User: The target is a DUF6950 domain-containing protein from Rhizobium.

Target sequence: MTSLSEYAALPHRWVWGGMGGDDCTTFCARWVEEVTGTNPIGNFIGTYSTREEANAIIALLGGIERMIDDGLARMGISRTDDPQPGDIGLISAPVGFEASGITQKQIPAIRFGPLWLAMSARGPVAKQATHSAAWRIS

Starting nanobody, numbered sequentially along the chain: QVQLQESGGGLVQPGGSLRLSCAASGDVPRILLLGWYRQSPGKQRELVATIVLKIGTEHVYSVKGRFTISRENAKNAWYLQMNSLKPEDTGVYYCHAWDDSDEDSWGQGTQVTVSS

Folding the sequences together gives this model.
Amino acid sequence: MTSLSEYAALPHRWVWGGMGGDDCTTFCARWVEEVTGTNPIGNFIGTYSTREEANAIIALLGGIERMIDDGLARMGISRTDDPQPGDIGLISAPVGFEASGITQKQIPAIRFGPLWLAMSARGPVAKQATHSAAWRIS
Amino acid sequence: QVQLQESGGGLVQPGGSLRLSCAASGDVPRILLLGWYRQSPGKQRELVATIVLKIGTEHVYSVKGRFTISRENAKNAWYLQMNSLKPEDTGVYYCHAWDDSDEDSWGQGTQVTVSS
Repeated sequence: MTSLSEYAALPHRWVWGGMGGDDCTTFCARWVEEVTGTNPIGNFIGTYSTREEANAIIALLGGIERMIDDGLARMGISRTDDPQPGDIGLISAPVGFEASGITQKQIPAIRFGPLWLAMSARGPVAKQATHSAAWRIS
Repeated sequence: QVQLQESGGGLVQPGGSLRLSCAASGDVPRILLLGWYRQSPGKQRELVATIVLKIGTEHVYSVKGRFTISRENAKNAWYLQMNSLKPEDTGVYYCHAWDDSDEDSWGQGTQVTVSS
């Protein structure tokens, strides 16, 4: 199993849809797969390739928070009020993420010490952010 | 297993500058995040600046443009340059490290007071 530090150091590249790279959602989903063996959005990997397509899927599934909550719940993963390193959170999108084509006000991220690790157009970044939801990834 | 010691705090007039230093010893090569937090009276400890290590290229993040973090690997040290100081910057400043074993290390804190 890849450690969080090893995962964060991999040469992640921005790719909508997560084929040959990652977007903000697939970056977190692959980490969940590293920890659990199952990708919570595996049926969506490679089915979209643009921001507009990604946003349409999110809207169809009831919004980003519901999408994440439902996907992780099917895997037996529950919410937590006290995220620990490696847990998934939904955070306010950091300033500058709009340039990558991210139009969601909230994005998924991985707890990384006292910070949140999120995928940007220039690769993973760790920043301080407030979270509105978090899930315990064991 | 990382021990941290701050220095450089003190009393400064508004508009002045101050440079804080953090010396680290112990398991320094395992550090993934290093930086500075501050705590003002009646408030929670908050991030001021950090250097994120070992995520592709090294990333520098500072909450305020007046503050610059830097590091000197040969001395296991990092610094916070604080310019154009304001009374609101008054507080206790802590150096911080987080390592690949999920251990946080904190210094004892150094007081910065910006008097009007």

Expert: All structures and outcomes here are model predictions, and none has been tested experimentally.

User: Does H59W/D104M raise, lower or preserve binding?

Expert: It is predicted to lower it. The binder's His59, in CDR2, only grazes the target's Pro124 and Val125, and Asp104, in CDR3, has no steady contact. The candidate cannot be placed confidently, so the cause is unclear, and the starting design remains the incumbent.

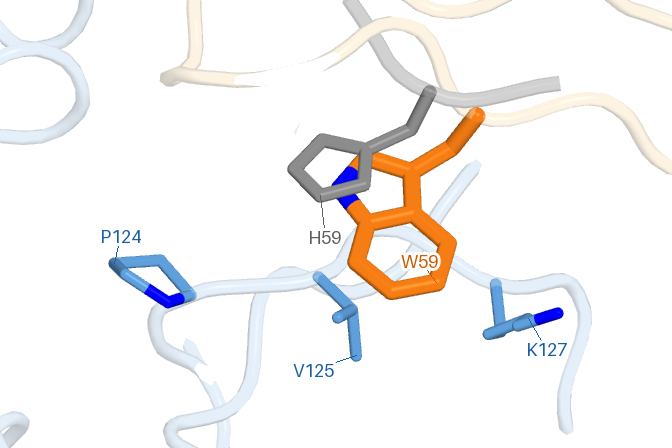
H59W beside the target's Pro124, Val125 and Lys127, with the old side chain gray, the new one orange and target residues blue. Only one of the repeated predictions is pictured each time, with dashes for its possible hydrogen bonds; the description keeps to bonds found in a majority of the models.

User: Relative to the incumbent, would I55A/D100G be expected to raise or lower binding?

Expert: Lower it, most likely. The binder's Ile55, in CDR2, rests against the target's Ala8, Phe112 and Pro124, while Asp100, in CDR3, brushes Ser5. No reliable pose emerges. Alanine may leave that hydrophobic patch underfilled, though glycine could also loosen CDR3.

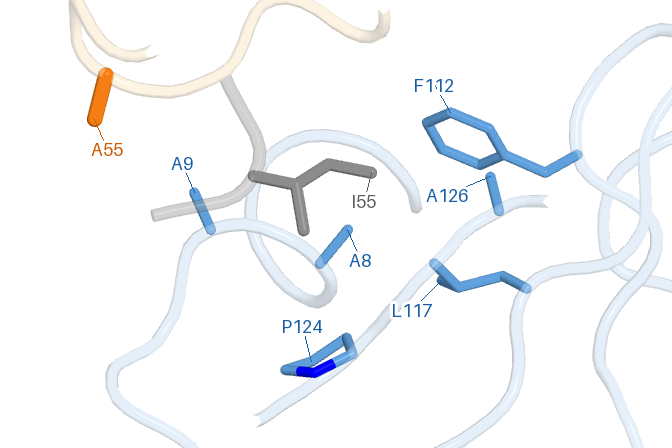
I55A, laid onto the earlier design's pose, with the target's Ala8, Phe112 and Pro124.

User: Should I expect D104Y to leave binding intact, or change it?

Expert: Expect it to stay about the same. Tyrosine reaches the target's Gly113, where the binder's Asp104 had no steady partner, but the added contact brings no evident gain. The incumbent stays.

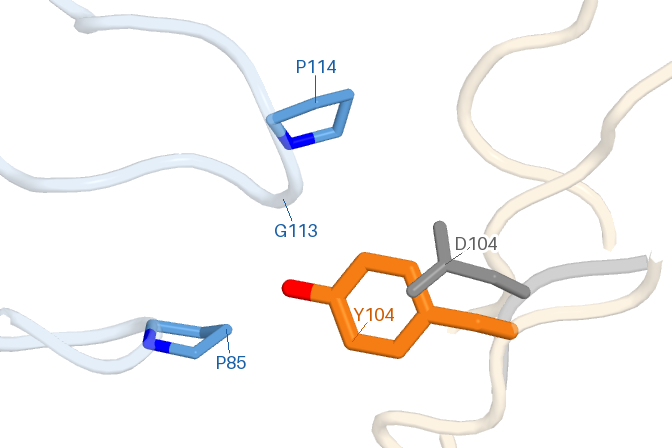
D104Y with the target's Pro85, Gly113 and Pro114.

User: Is the binder worse than the incumbent after G56E/E58D?

Expert: No, it is predicted to bind better, and becomes the incumbent. In CDR2, Gly56 skimmed the target's Ala9 and Glu56 skims Pro11, while position 58 has no steady contact either way. Elsewhere, the binder's Leu47 gains the target's Leu115 and Val52 gains Phe112, as Leu33 loses Pro114. The benefit may be indirect, and neither change can be credited alone.

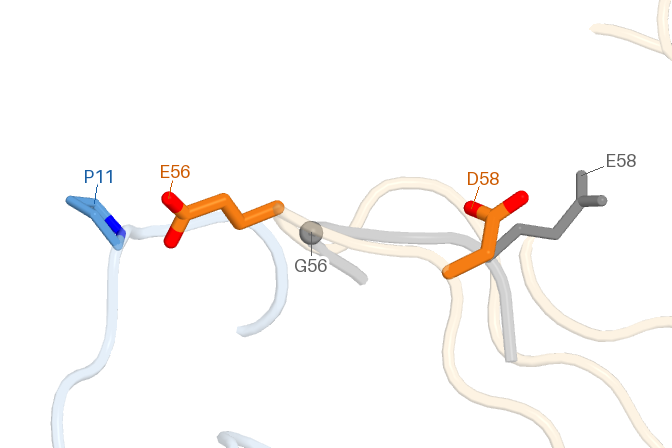
G56E/E58D with the target's Pro11.

User: What does L33I/D102Y do to binding?

Expert: It raises predicted binding greatly, giving a new incumbent. In CDR1, Ile33 keeps leucine's contacts with the target's Phe112 and Leu115. In CDR3, Tyr102 keeps aspartate's contact with the target's Pro85 and adds Leu4. The pose shifts, and the contacts just gained by the binder's Leu47 and Val52 disappear. An aromatic ring plausibly suits proline and leucine better than a carboxylate does, but the changes are not separated.

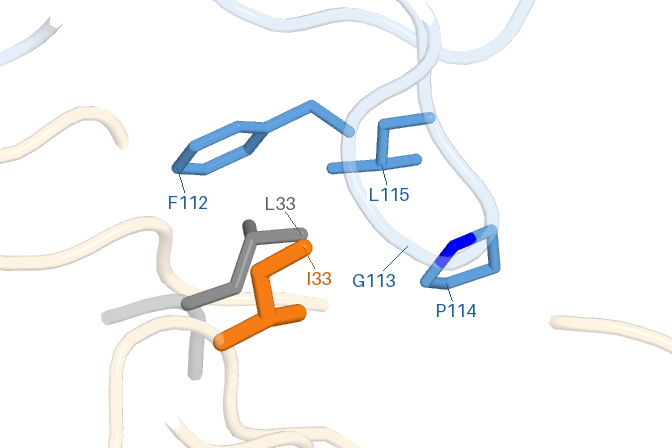
L33I with the target's Phe112, Gly113, Pro114 and Leu115.

User: Would I33W/Y102W be expected to raise or lower binding?

Expert: Lower it sharply, most likely. The binder's Ile33 sits against the target's Phe112 and Leu115, and Tyr102 against Leu4 and Pro85. With two tryptophans, the pose is uncertain. Crowding is plausible at either site.

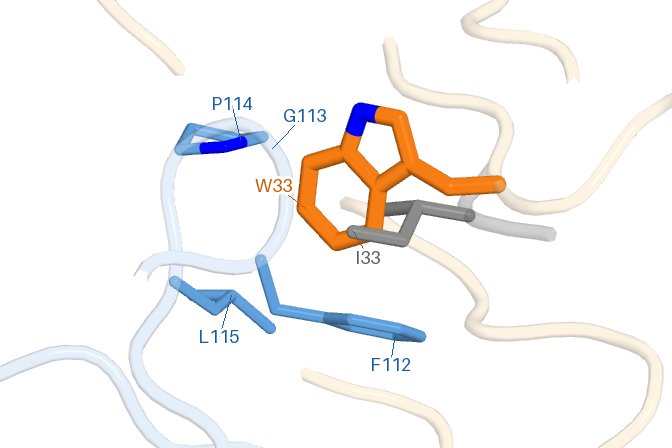
I33W with the target's Phe112, Gly113, Pro114 and Leu115.

User: Should I expect W98I to leave binding intact?

Expert: No, expect a change much for the worse. The binder's Trp98, in CDR3, spans the target's Pro85, Phe112, Gly113 and Pro114. The isoleucine candidate has no dependable placement, which suggests that a small branched side chain cannot replace the broad ring.

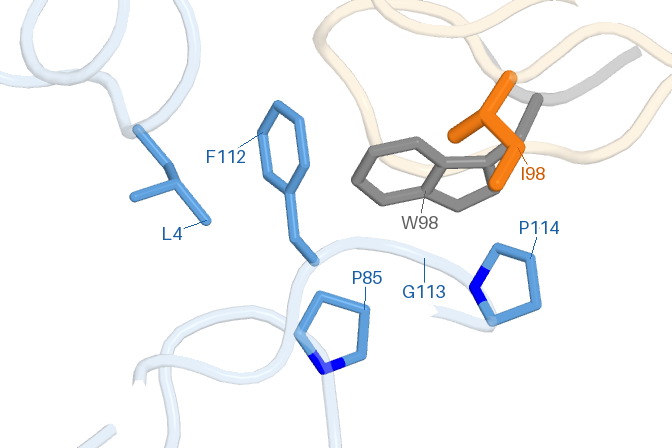
W98I with the target's Leu4, Pro85, Phe112, Gly113 and Pro114.

User: Is it a worse binder after L53P?

Expert: No, it is predicted to bind better, and takes over as incumbent. Neither leucine nor proline at this CDR2 position steadily touches the target, and the binder's Val52 loses the target's Ala126. The contacts do not explain the gain. Proline restricts the backbone and might steady the loop.

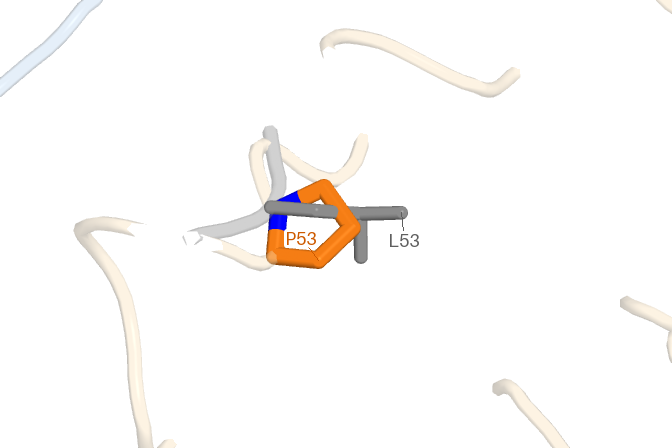
Close-up of L53P, with no target residue near enough to draw.

User: Does L32N raise, lower or preserve binding?

Expert: It lowers predicted binding considerably. The binder's Leu32, in CDR1, lies against Ser5 in a target helix, and asparagine only grazes it. Although serine is polar, close nonpolar packing seems to serve better here than an amide.

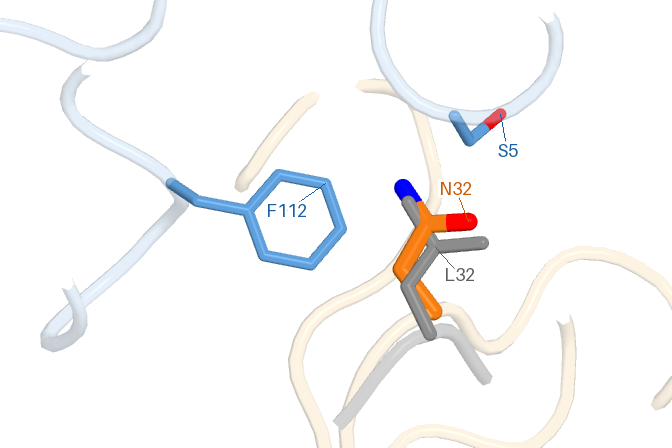
L32N with the target's Ser5 and Phe112.

User: With Pro53 in place, would W98I be expected to raise or lower binding?

Expert: Lower it steeply, most likely. The binder's Trp98 covers the target's Pro85, Phe112 and Gly113, whereas Ile98 reaches only Pro114. The binder's Tyr102 picks up Phe112 and Gly113, and Ile33 loses Pro114. The tyrosine apparently cannot make up for the missing tryptophan.

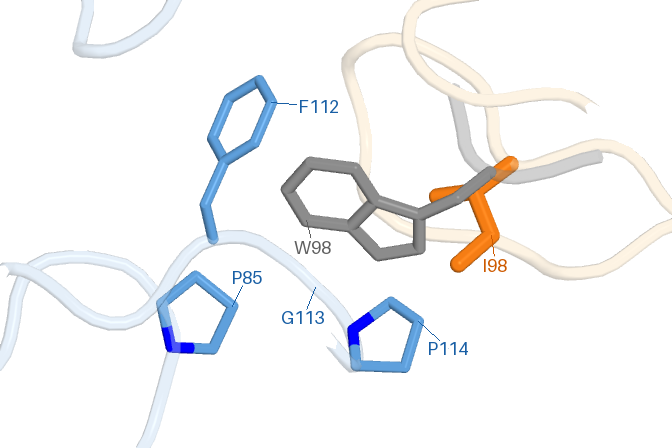
W98I with the target's Pro85, Phe112, Gly113 and Pro114.

User: Should I expect W98R/Y102S to leave binding intact, or change it?

Expert: Expect it to become much weaker. Both of the binder's rings on the target's Pro85 are gone, as is tryptophan's cover of Phe112 and Gly113, and no trustworthy pose results. Charged arginine and small, polar serine are probably poor matches for this largely nonpolar surface.

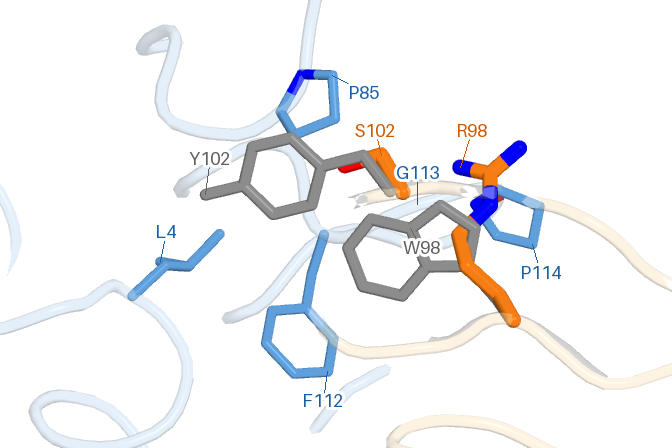
W98R/Y102S, laid onto the earlier design's pose, with the target's Pro85, Phe112 and Gly113.

User: Is the binder worse after I33F/I55V?

Expert: Yes, far worse in the prediction. In the incumbent, Ile33 meets the target's Phe112, Pro114 and Leu115, and Ile55 meets Ala8, Pro124 and Val125. The candidate's placement is uncertain. Phenylalanine may crowd one site, valine may underfill the other, or both.

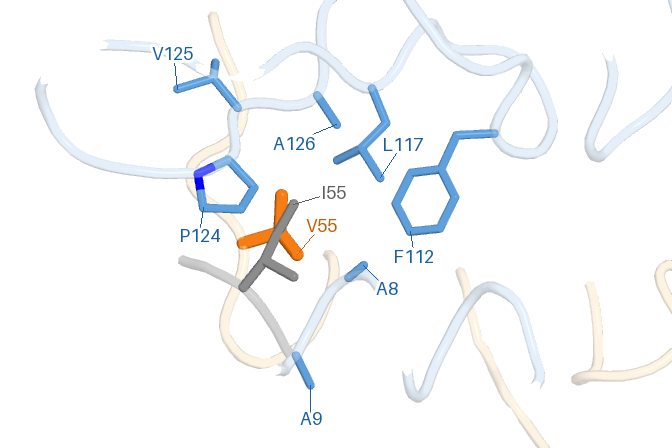
I55V with the target's Ala8, Phe112, Pro124 and Val125.

User: What does W98M do to binding?

Expert: It is predicted to lower it greatly. The binder's Met98 touches the target's Gly113 and Pro114 but gives up tryptophan's Pro85 and Phe112. Hydrophobicity alone appears insufficient without a wide, flat face.

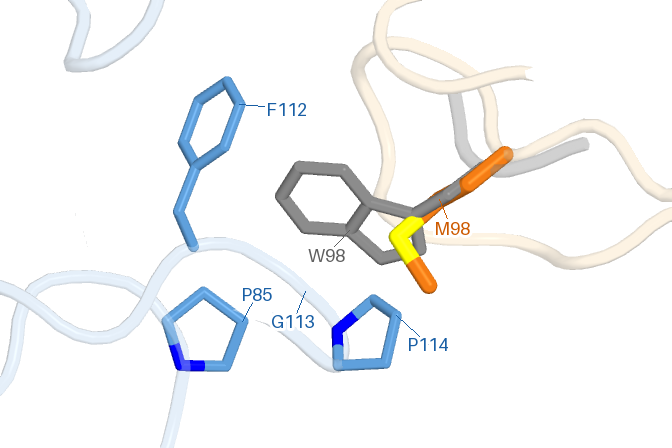
W98M with the target's Pro85, Phe112, Gly113 and Pro114.

User: Would W98Y/Y102W be expected to raise or lower binding?

Expert: Lower it, most likely. The binder's Tyr98 contacts the target's Gly113 and Pro114, losing Pro85 and Phe112. Trp102 spreads over Leu4, Pro85, Phe112 and Gly113, where tyrosine met only Pro85. The drop is milder than with methionine at 98, perhaps because that position stays aromatic or because Trp102 partly compensates.

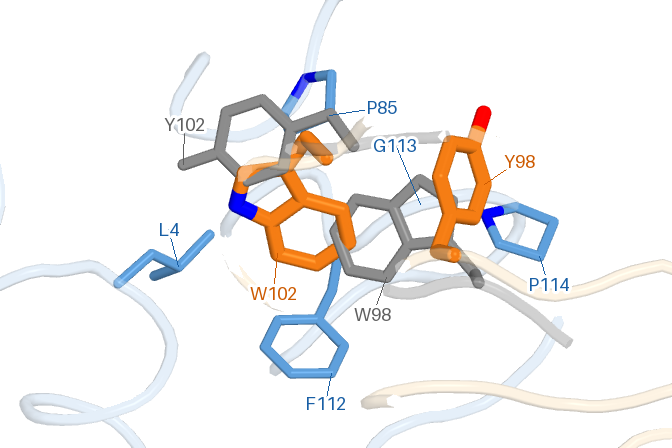
W98Y/Y102W with the target's Leu4, Pro85, Phe112, Gly113 and Pro114.

User: Should I expect W98Q to leave binding intact?

Expert: No, expect a large loss. The binder's ring over the target's Pro85, Phe112 and Gly113 gives way to a narrow, polar side chain, and the pose becomes unreliable. Glutamine probably offers too little nonpolar surface.

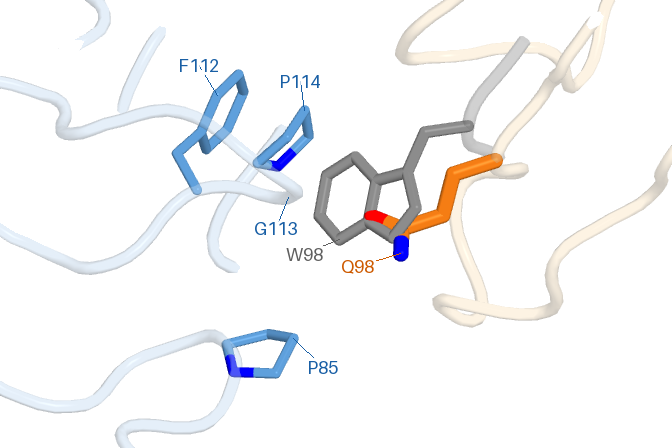
W98Q with the target's Pro85, Phe112, Gly113 and Pro114.

User: Is it a worse binder after K54M/W98L?

Expert: Yes, it is predicted to bind far worse. In CDR2, Met54 settles against the target's Ser5 and Ala9, where lysine only brushed Ala9. Leu98, however, loses the target's Pro85 and Phe112 and just skims Gly113 and Pro114. Given the single changes at 98, losing tryptophan is the likelier cause.

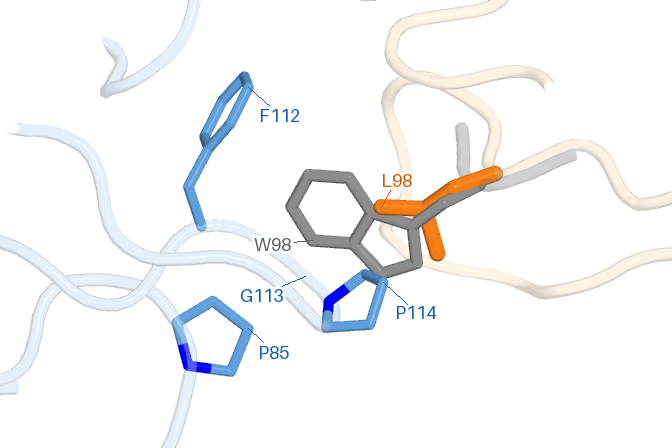
W98L with the target's Pro85, Phe112, Gly113 and Pro114.

User: Does I33W alone raise, lower or preserve binding?

Expert: It lowers predicted binding sharply. The binder's Ile33 fits against the target's Phe112, Pro114 and Leu115, and with tryptophan no confident placement is found. This change is damaging by itself, consistent with a site too tight for a large ring.

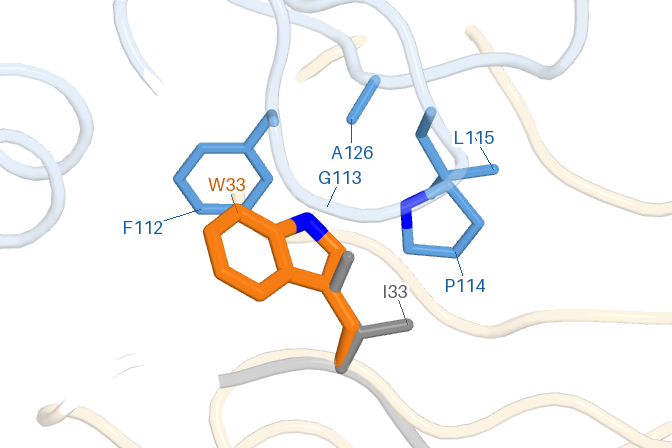
I33W, laid onto the earlier design's pose, with the target's Phe112, Pro114 and Leu115.

User: Would E56D/Y102V be expected to raise or lower binding?

Expert: Lower it substantially, most likely. The binder's Glu56 has no steady contact in the incumbent, and Asp56 only grazes the target's Arg122 and Pro124. Val102 loses tyrosine's hold on the target's Pro85 and finds no steady replacement. That lost packing is the more plausible cause, though it is not isolated.

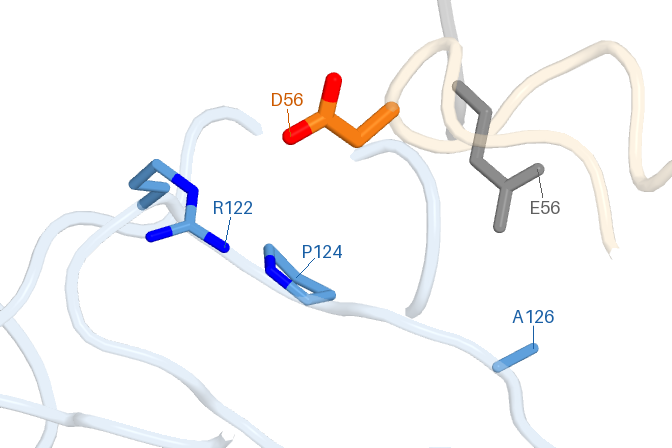
E56D with the target's Arg122, Pro124 and Ala126.

User: Which design is best overall, and what does this target want from a binder?

Expert: The best carries L33I/L53P/G56E/E58D/D102Y. It is predicted to bind far better than the start, with a confidently modelled interface.

Its sequence: QVQLQESGGGLVQPGGSLRLSCAASGDVPRILILGWYRQSPGKQRELVATIVPKIETDHVYSVKGRFTISRENAKNAWYLQMNSLKPEDTGVYYCHAWDDSYEDSWGQGTQVTVSS

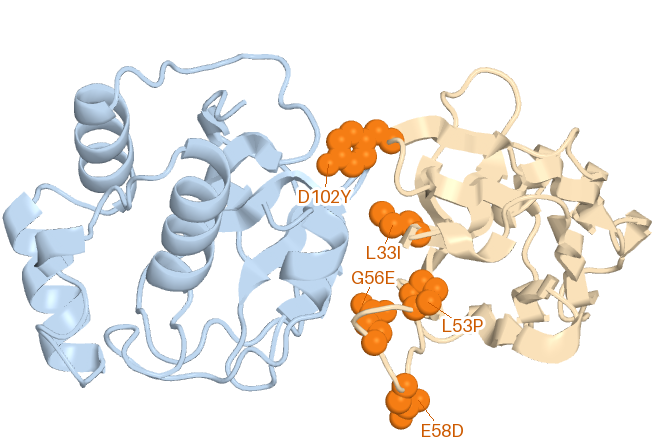
The final complex, with the target pale blue, the binder pale orange and side chains that differ from the start as orange spheres.

The predictions favor nonpolar packing around the target's Phe112, with side chains sized to each site. In CDR3, they favor Trp98 across the target's Pro85, Phe112 and Gly113, with aromatic Tyr102 also on Pro85. In CDR1, they favor Leu32 on the target's Ser5 and a compact aliphatic residue, Ile33, on Phe112, Pro114 and Leu115.

In CDR2, the favored design keeps Ile55 on the target's Ala8, Pro124 and Val125, and Val52 on Phe112, while framework Leu47 meets Gln128. Pro53 and the Glu56/Asp58 pair seem to help indirectly.

The predictions argue against replacing the binder's Trp98, putting a large ring at 33 or placing asparagine at 32. They also disfavor smaller side chains at 55 and 102, though those appear only alongside other changes.